A nanobody against the flagellar protein FlgN, reviewed edit by edit

The target is the bacterial flagellar protein FlgN; the sequence used may be one domain of it: MASHSFTVPEPGAPAAVRPEGELLQRLLDLYREETEIYGRVLELSREQGRLVRAGSSLGDVRRVLEQKKKCLETISRLERMEQRNKQEWERRRHGFSRSGRLRLQQALDGVSGLIEEILACEEQNDMELIEQASAI
The starting nanobody, numbered sequentially along the chain: QVQLQESGGGLVQPGGSLRLSCAASGTSSLSAAMGWYRQAPGKERELVASIFFLDYTKYAESVEGRFTISRDNVKNTLYLQMNSLKPEDTAMYYCRDLLGGSWGQGTQVTVSS

In silico complex, binder last:
């Protein structure tokens, strides 16, 4: 590529292309925030199970379900807002450093693990509700 | 809400290969987190492969190295490539939207000589 510099010296000027470190940090920040929210969803899913086993009122269970709904809505909003960053990563991922890819892999392993725990907890909760309904 | 339809199951000899497909309809796209489950006769349904944000994939130990989950965002289709099939892979296979909770109807895979 031909280079011609009319302007400021190269060492102090940022490139027009977003640095790998900036994109990586924004994705890490996303999954750190999602980890916190999915952690809250897991706690709420466990609380739901406790309330059902204790024979708690439908009002108590509904309050927990509403809190989970708000968490999931926040996650959906974050995912929509970050679509451009995810697409940029997809185009550039082969150019990421090994250490950058490993850091992102660790974050993704963390959040995916939480999703798996939530799914297992919700499956148990559903079975317990079905068993209670069948006892009528 | 995503409606999911699996295809590609069938009868295959040990050591053979199959590719399962899961097509999404209704709304426009697959969820960011999708999975393949299987249920063998007399067993609990188990997650065998999942694909998450940024195409991060995870596999059950029993299938790692033999199965590959992937997706095609243009065709809006989830895939499971199954190689080196064993009789213990015989099961009904289901795709699932891990975020929305939707399941497909299942496709039978039978590995028998």
């Amino acid at each position: 590529m031909a280079s011609h510099s009319f302007t400021v010296p190269e060492p102090g000027a940022p490139a027009a292309v977003r640095p790998e470190g900036e994109l990586l940090q924004r994705l890490l920040d996303l999954y750190r925030e999602e980890t916190e929210i999915y952690g809250r969803v897991l706690e709420l899913s466990r609380e739901q199970g406790r309330l059902v086993r204790a024979g708690s009122s439908l009002g108590d269970v509904r309050r927990v379900l509403e809190q989970k709904k708000k968490c999931l809505e926040t996650i959906s909003r974050l995912e929509r807002m970050e679509q451009r960053n995810k697409q940029e990563w997809e185009r550039r991922r082969h150019g990421f450093s090994r250490s950058g890819r490993l850091r992102l892999q660790q974050a993704l392993d963390g959040v995916s693990g939480l999703i798996e725990e939530i799914l297992a907890c919700e499956e148990q909760n559903d079975m317990e509700l079905i068993e209670q309904a069948s006892a009528i | 809400q995503v409606q999911l339809q699996e295809s590609g199951g069938g009868l295959v000899q040990p050591g053979g290969s199959l590719r399962l497909s899961c097509a999404a309809s209704g709304t426009s796209s697959l969820s960011a987190a999708m999975g393949w489950y299987r249920q063998a006769p007399g067993k609990e349904r188990e997650l065998v492969a999942s694909i998450f944000f940024l195409d991060y994939t995870k596999y059950a130990e029993s299938v790692e190295g033999r199965f590959t989950i992937s997706r095609d965002n243009v065709k809006n289709t989830l895939y499971l490539q199954m190689n080196s099939l064993k009789p213990e892979d015989t099961a009904m296979y289901y795709c699932r939207d891990l975020l929305g909770g939707s399941w497909g109807q299942g496709t039978q895979v039978t590995v028998s000589s």
Every structure and every effect on binding described here is computed by a structure prediction model, not measured.

The starting nanobody is the first baseline, and the first design makes one edit to it, Phe52Val. Phe52 sits in CDR2, where its ring rests against Ser112, Ile115 and Glu116 of the target. The edit keeps the position hydrophobic but replaces an aromatic ring with a small branched side chain. It is strongly disfavored by the calculation, and the baseline stays as it was. Val52 has no reliably predicted placement, so its contacts can't be read. The likeliest reason is lost size: valine is probably too small to cover what the ring covered.

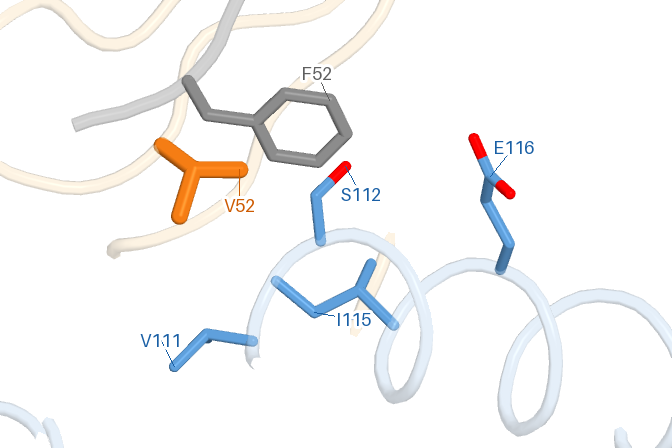
Close-up of Phe52Val with the target's Val111, Ser112, Ile115 and Glu116; the old side chain is gray, the new one orange and the target's residues blue. In every panel, a dashed line is a polar contact in that particular model; the description keeps to bonds found in a majority of the models.

The next design edits CDR1 with Ala33Asn. Ala33 makes no steady contact with the target, so the edit puts a larger, polar side chain where there was only a methyl group. The design scores above the baseline and replaces it, so Asn33 is carried forward. The new contacts are modest: Asn33 lies only lightly against the target's Tyr38 and Ile115, while the binder's Phe53 gives up its contact with Ile115. Those changes do not account for the predicted gain, and the reason remains open.

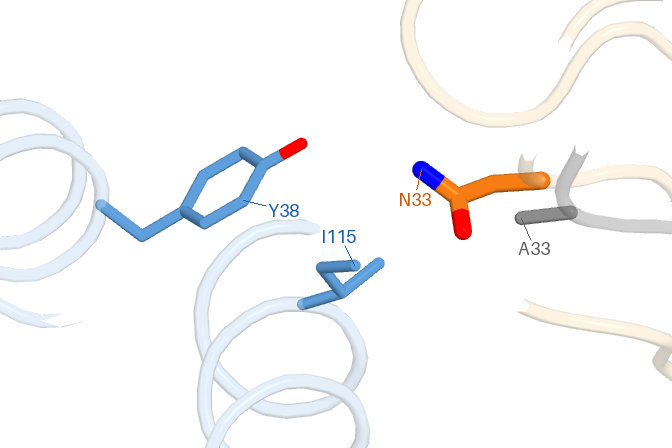
Close-up of Ala33Asn with the target's Tyr38 and Ile115.

Leu99Val moves to CDR3. Leu99 nestles among Tyr38, Leu72 and Ile115 of the target, a largely hydrophobic group. Valine is also hydrophobic, only slightly smaller. Even so, the edit is predicted to destabilize the complex by a large margin, and the baseline is kept. The binder shifts on the target, Val99 now meets Ile75 instead, and Phe53 loses its contacts with Tyr38 and Val111. Valine's shorter reach may leave this spot underfilled, which would suggest that the fit here is sensitive to size as well as to polarity.

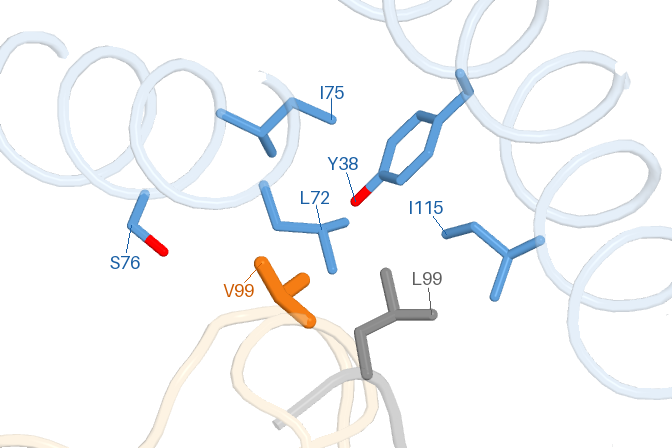
Close-up of Leu99Val with the target's Tyr38, Leu72, Ile75, Ser76 and Ile115.

Two CDR3 edits come together in the following design, Arg96Phe and Leu99Glu. Arg96 makes only marginal contact with the target's Leu119, whereas Leu99 has the same three neighbors as before, Tyr38, Leu72 and Ile115. One edit trades a positive charge for an aromatic ring; the other puts a negative charge in place of a hydrophobic side chain. The pair scores far below the baseline, which is unchanged. Neither new side chain is placed with confidence. A charged glutamate among hydrophobic neighbors is a plausible cause, but the two edits were never separated, so the share owed to Arg96Phe is unknown.

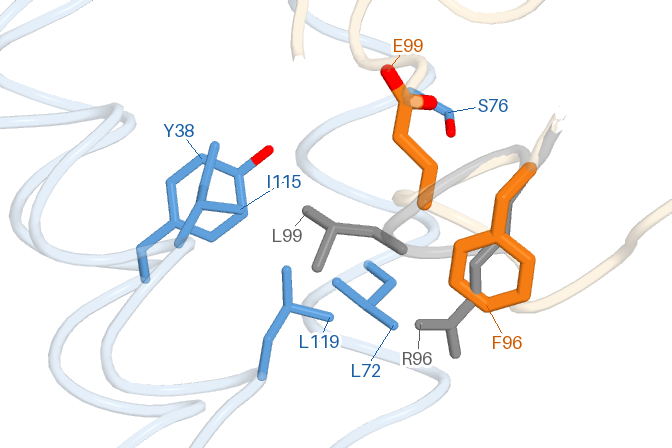
Close-up of Leu99Glu and Arg96Phe, laid onto the earlier design's pose, with the target's Tyr38, Leu72, Ser76, Ile115 and Leu119.

Back in CDR2, the edit is Phe53Pro. Phe53 has broad contacts, touching Tyr31, Glu34, Tyr38, Glu79 and Val111 of the target. Proline is much smaller and has no aromatic ring. The calculation favors this design, and Pro53 joins Asn33 in the new baseline. Pro53 itself keeps only Tyr31, but two CDR1 neighbors gain: Ala32 now meets Glu79, and Asn33 sits more firmly against Ile115. Perhaps the smaller residue gives CDR1 room to approach the target, though the contacts alone do not prove it.

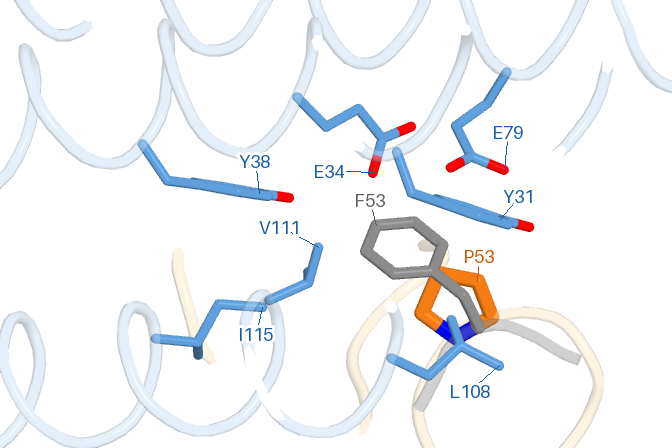
Close-up of Phe53Pro with the target's Tyr31, Glu34, Tyr38, Glu79, Leu108, Val111 and Ile115.

Leu54Ala trims the neighboring CDR2 residue. Leu54 is surrounded by Tyr31, Lys86, Trp89, Leu104 and Leu108 of the target, and alanine retains only the first carbon of its side chain. The edit is predicted to destabilize the complex severely, so Leu54 remains in the baseline. Of the five contacts, Ala54 holds only the one with Leu108, and the binder shifts. Lost hydrophobic bulk is the simplest explanation.

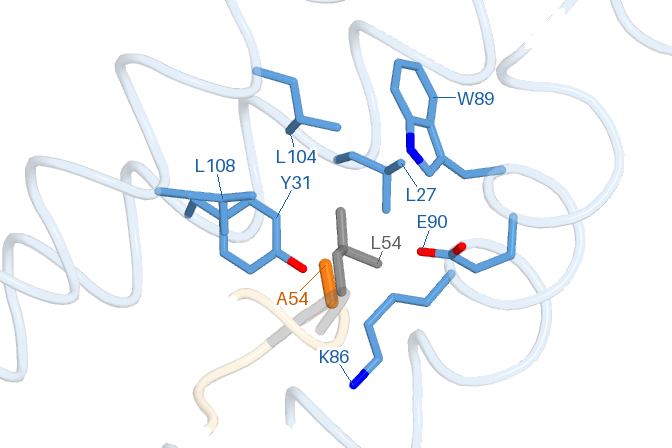
Close-up of Leu54Ala with the target's Leu27, Tyr31, Lys86, Trp89, Glu90, Leu104 and Leu108.

The next design combines Asn33Tyr with Pro53Leu. By this point Asn33 hydrogen-bonds to the target's Tyr38 and rests on Ile115, while Pro53 touches Tyr31. Both edits install larger side chains. The design scores far below the baseline, and neither edit is kept. The binder settles in a different pose, with Tyr33 against Leu119 and Glu122 and Leu53 against Tyr38. The added bulk may not fit the earlier arrangement, but nothing here shows which of the two edits is responsible.

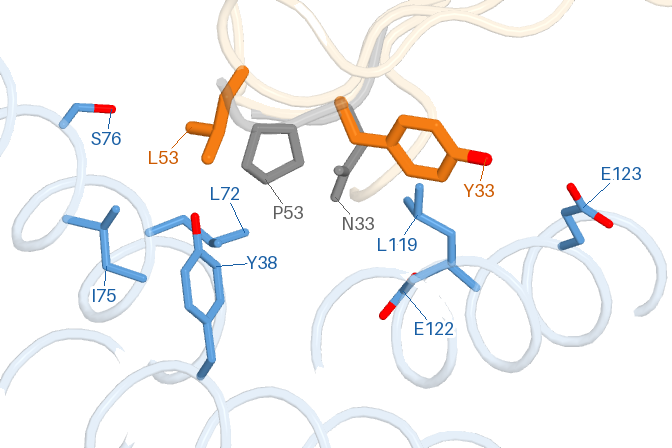
Close-up of Pro53Leu and Asn33Tyr, with the old binder laid onto the new pose, and the target's Tyr38, Leu72, Ile75, Ser76, Leu119, Glu122 and Glu123.

Tyr56Gly removes an entire side chain from CDR2. Tyr56 lies against Gln105, Leu108, Asp109 and Ser112 of the target, and it also hydrogen-bonds to Asp109. The edit is disfavored by the calculation, clearly though not as drastically as Leu54Ala, and the baseline keeps its tyrosine. Gly56 has no steady contact, the pose shifts, and the binder's Lys58 loses its hydrogen bond to Ser112. Glycine can supply neither the ring nor the polar group, which probably explains the loss.

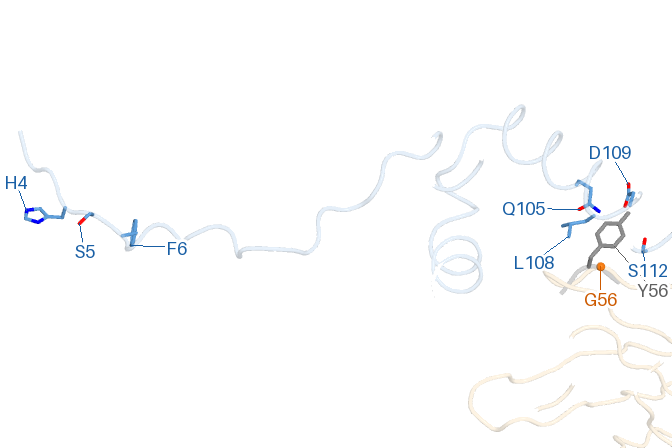
Close-up of Tyr56Gly with the target's His4, Ser5, Phe6, Gln105, Leu108, Asp109 and Ser112.

Asn33Gly examines the CDR1 position on its own. Asn33 contributes its hydrogen bond to the target's Tyr38 and its contact with Ile115; glycine has no side chain to do either. The predicted loss is large, and Asn33 stays. Gly33 makes no steady contact, the binder shifts, and Ala32 comes away from Glu79. Losing the polar side chain that reaches Tyr38 is the likely cause.

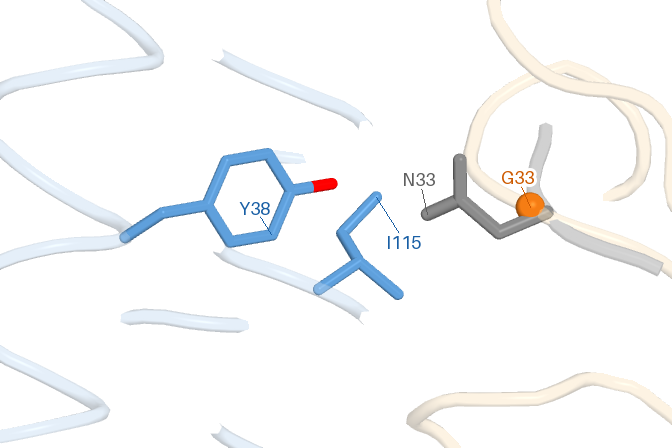
Close-up of Asn33Gly with the target's Tyr38 and Ile115.

Next door in CDR1, the edit is Ala32Pro. Ala32 rests on the target's Glu79, and proline adds a little bulk along with a more rigid backbone. The design scores level with the baseline, so the edit is not carried forward. Pro32 keeps the contact with Glu79, and Pro53 now touches that residue too. The extra contact brings no predicted benefit, perhaps because the new side chain does much the same job as the old one.

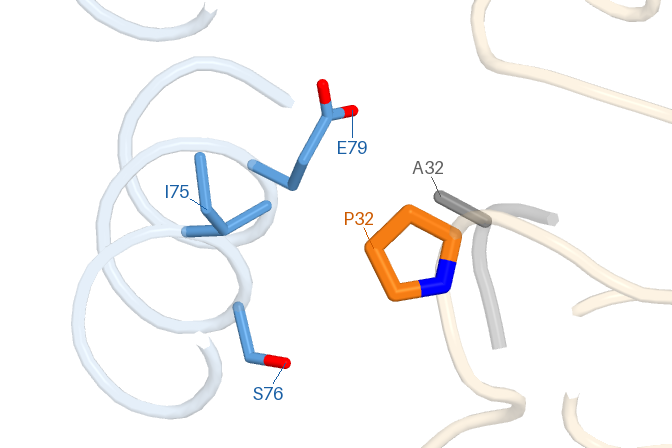
Close-up of Ala32Pro with the target's Ile75, Ser76 and Glu79.

Leu98Asn returns to CDR3. Leu98 packs against Leu119 of the target, one hydrophobic side chain on another, and asparagine is of similar size but polar. The edit is predicted to destabilize the complex by a wide margin, and the baseline retains Leu98. Asn98 still touches Leu119, yet the pose shifts: Phe52 gains a contact with Glu116, and Asn33 loses its hydrogen bond to Tyr38. Since the contact survives but the score does not, polarity facing a leucine is the probable problem.

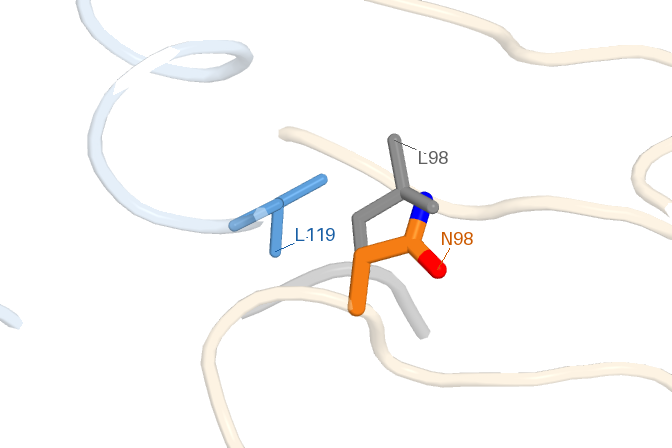
Close-up of Leu98Asn with the target's Leu119.

Asp55Ala tests a possible charge clash in CDR2. Asp55 lies close to Glu90 of the target, and two negative charges should repel. Alanine removes one of them. The calculation shows essentially no change, and Asp55 remains in the baseline. Ala55 makes only slight contact with Glu90 and Arg93. The repulsion may be too weak here to matter much.

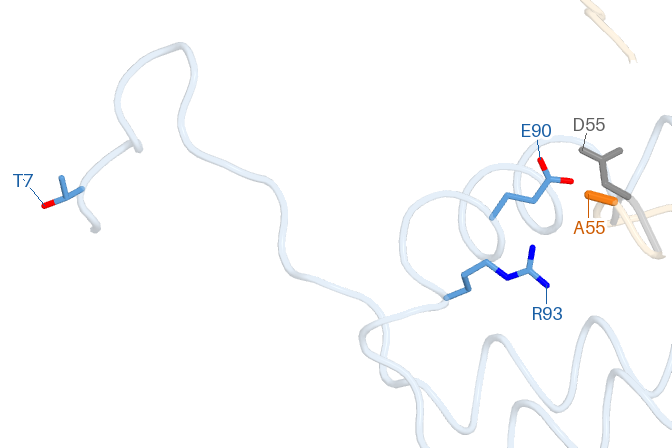
Close-up of Asp55Ala with the target's Thr7, Glu90 and Arg93.

Another design pairs Ala32Leu in CDR1 with Phe52Tyr in CDR2. Ala32 touches the target's Glu79, and Phe52 packs on Ser112 and Ile115. The first edit lengthens a hydrophobic side chain; the second keeps the aromatic ring and adds a hydroxyl group. Together they are predicted to stabilize the complex, and both enter the baseline. Leu32 and Tyr52 keep the contacts of the residues they replace, while Pro53 gains one with Glu79. That gain also appears with Ala32Pro, where the score does not move, so it is a poor explanation by itself. The contacts don't settle the reason, and the credit can't be divided between the two edits.

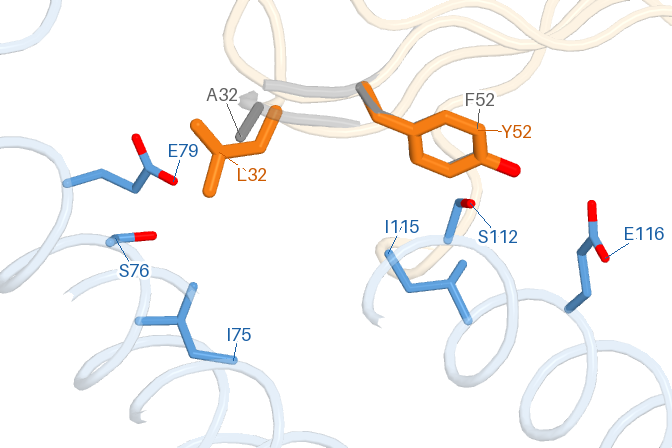
Close-up of Phe52Tyr and Ala32Leu with the target's Ile75, Ser76, Glu79, Ser112, Ile115 and Glu116.

Leu32Phe then replaces the new CDR1 leucine, which rests on Glu79 of the target, with an aromatic ring. The design scores about the same as the baseline, and Leu32 is kept. Phe32 holds on to Glu79 and also reaches Ser76. That added contact apparently counts for little, possibly because neither neighbor offers a hydrophobic surface for the ring.

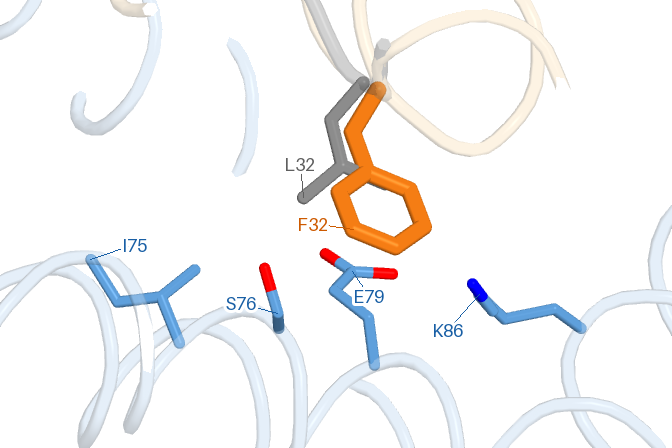
Close-up of Leu32Phe with the target's Ile75, Ser76, Glu79 and Lys86.

The next design joins Tyr56Leu in CDR2 to Leu98Pro in CDR3. Tyr56 packs on Gln105, Leu108 and Asp109 of the target and hydrogen-bonds to Asp109, and Leu98 packs on Leu119. Leucine keeps some hydrophobic bulk at position 56 but has no polar group. The pair scores far below the baseline, which is again unchanged. Neither new side chain has a dependable predicted position. Loss of the tyrosine's hydrogen bond may contribute, but the edits were made together and their effects can't be told apart.

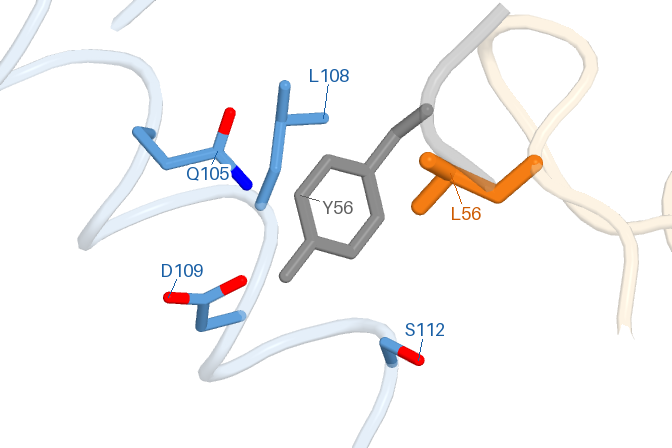
Close-up of Tyr56Leu with the target's Gln105, Leu108, Asp109 and Ser112.

The best design overall is therefore the baseline carrying Ala32Leu, Ala33Asn, Phe52Tyr and Phe53Pro. It scores far above the starting nanobody, and its interface is predicted with confidence, though whether it really binds is unknown: QVQLQESGGGLVQPGGSLRLSCAASGTSSLSLNMGWYRQAPGKERELVASIYPLDYTKYAESVEGRFTISRDNVKNTLYLQMNSLKPEDTAMYYCRDLLGGSWGQGTQVTVSS

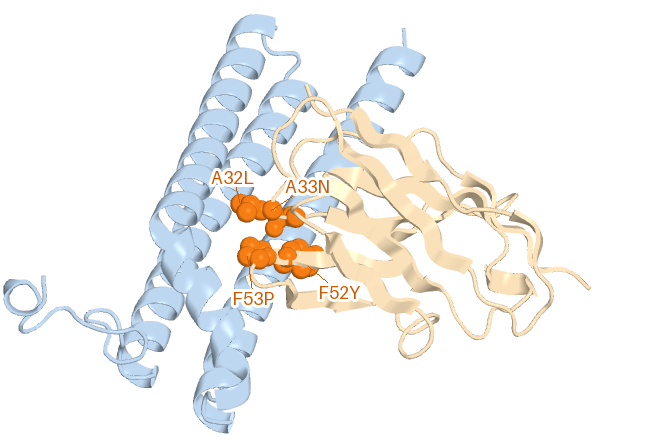
The whole final complex, with the target in pale blue, the binder in pale orange and the side chains that differ from the start as orange spheres.

What this target appears to want is a binder that lays hydrophobic and aromatic side chains across its helices, with a few polar groups placed among them. The predictions favor keeping leucine at binder positions 54 and 99. Leu54 fills a site formed by Tyr31, Lys86, Trp89, Leu104 and Leu108 of the target, and Leu99 one lined by Tyr38, Leu72, Ile115, Ile118 and Leu119. Trimming either is costly, even from leucine to valine at 99. Leu98, against Leu119, should also stay hydrophobic: asparagine is strongly disfavored there, while proline was tried only alongside another edit.

Position 52 calls for an aromatic ring over Ser112 and Ile115. Valine fails there in the calculation, and tyrosine belongs to a favorable pair, though its own share is unproven. Tyr56 is best kept for its combination of ring and hydrogen bond to Asp109. At position 33, asparagine is favored over both alanine and glycine, with its link to Tyr38 as the likely reason. Proline is favored over phenylalanine at position 53; leucine there was tested only in a losing pair.

Other positions are more forgiving or less explored. Position 32 accepts alanine or proline equally in one background, and leucine or phenylalanine equally in another. Asp55 can become alanine with no predicted change, despite its closeness to Glu90. Lys58 was never edited, but its modelled salt bridges to Asp109 and Glu116 and its hydrogen bond to Ser112 argue for keeping a positive charge there. The main things to avoid are shortening the buried leucines, putting polar groups against Leu119, and stripping the side chains from positions 33 and 56. It is also unwise to judge an edit by its contacts alone: several here gain a contact without scoring any better.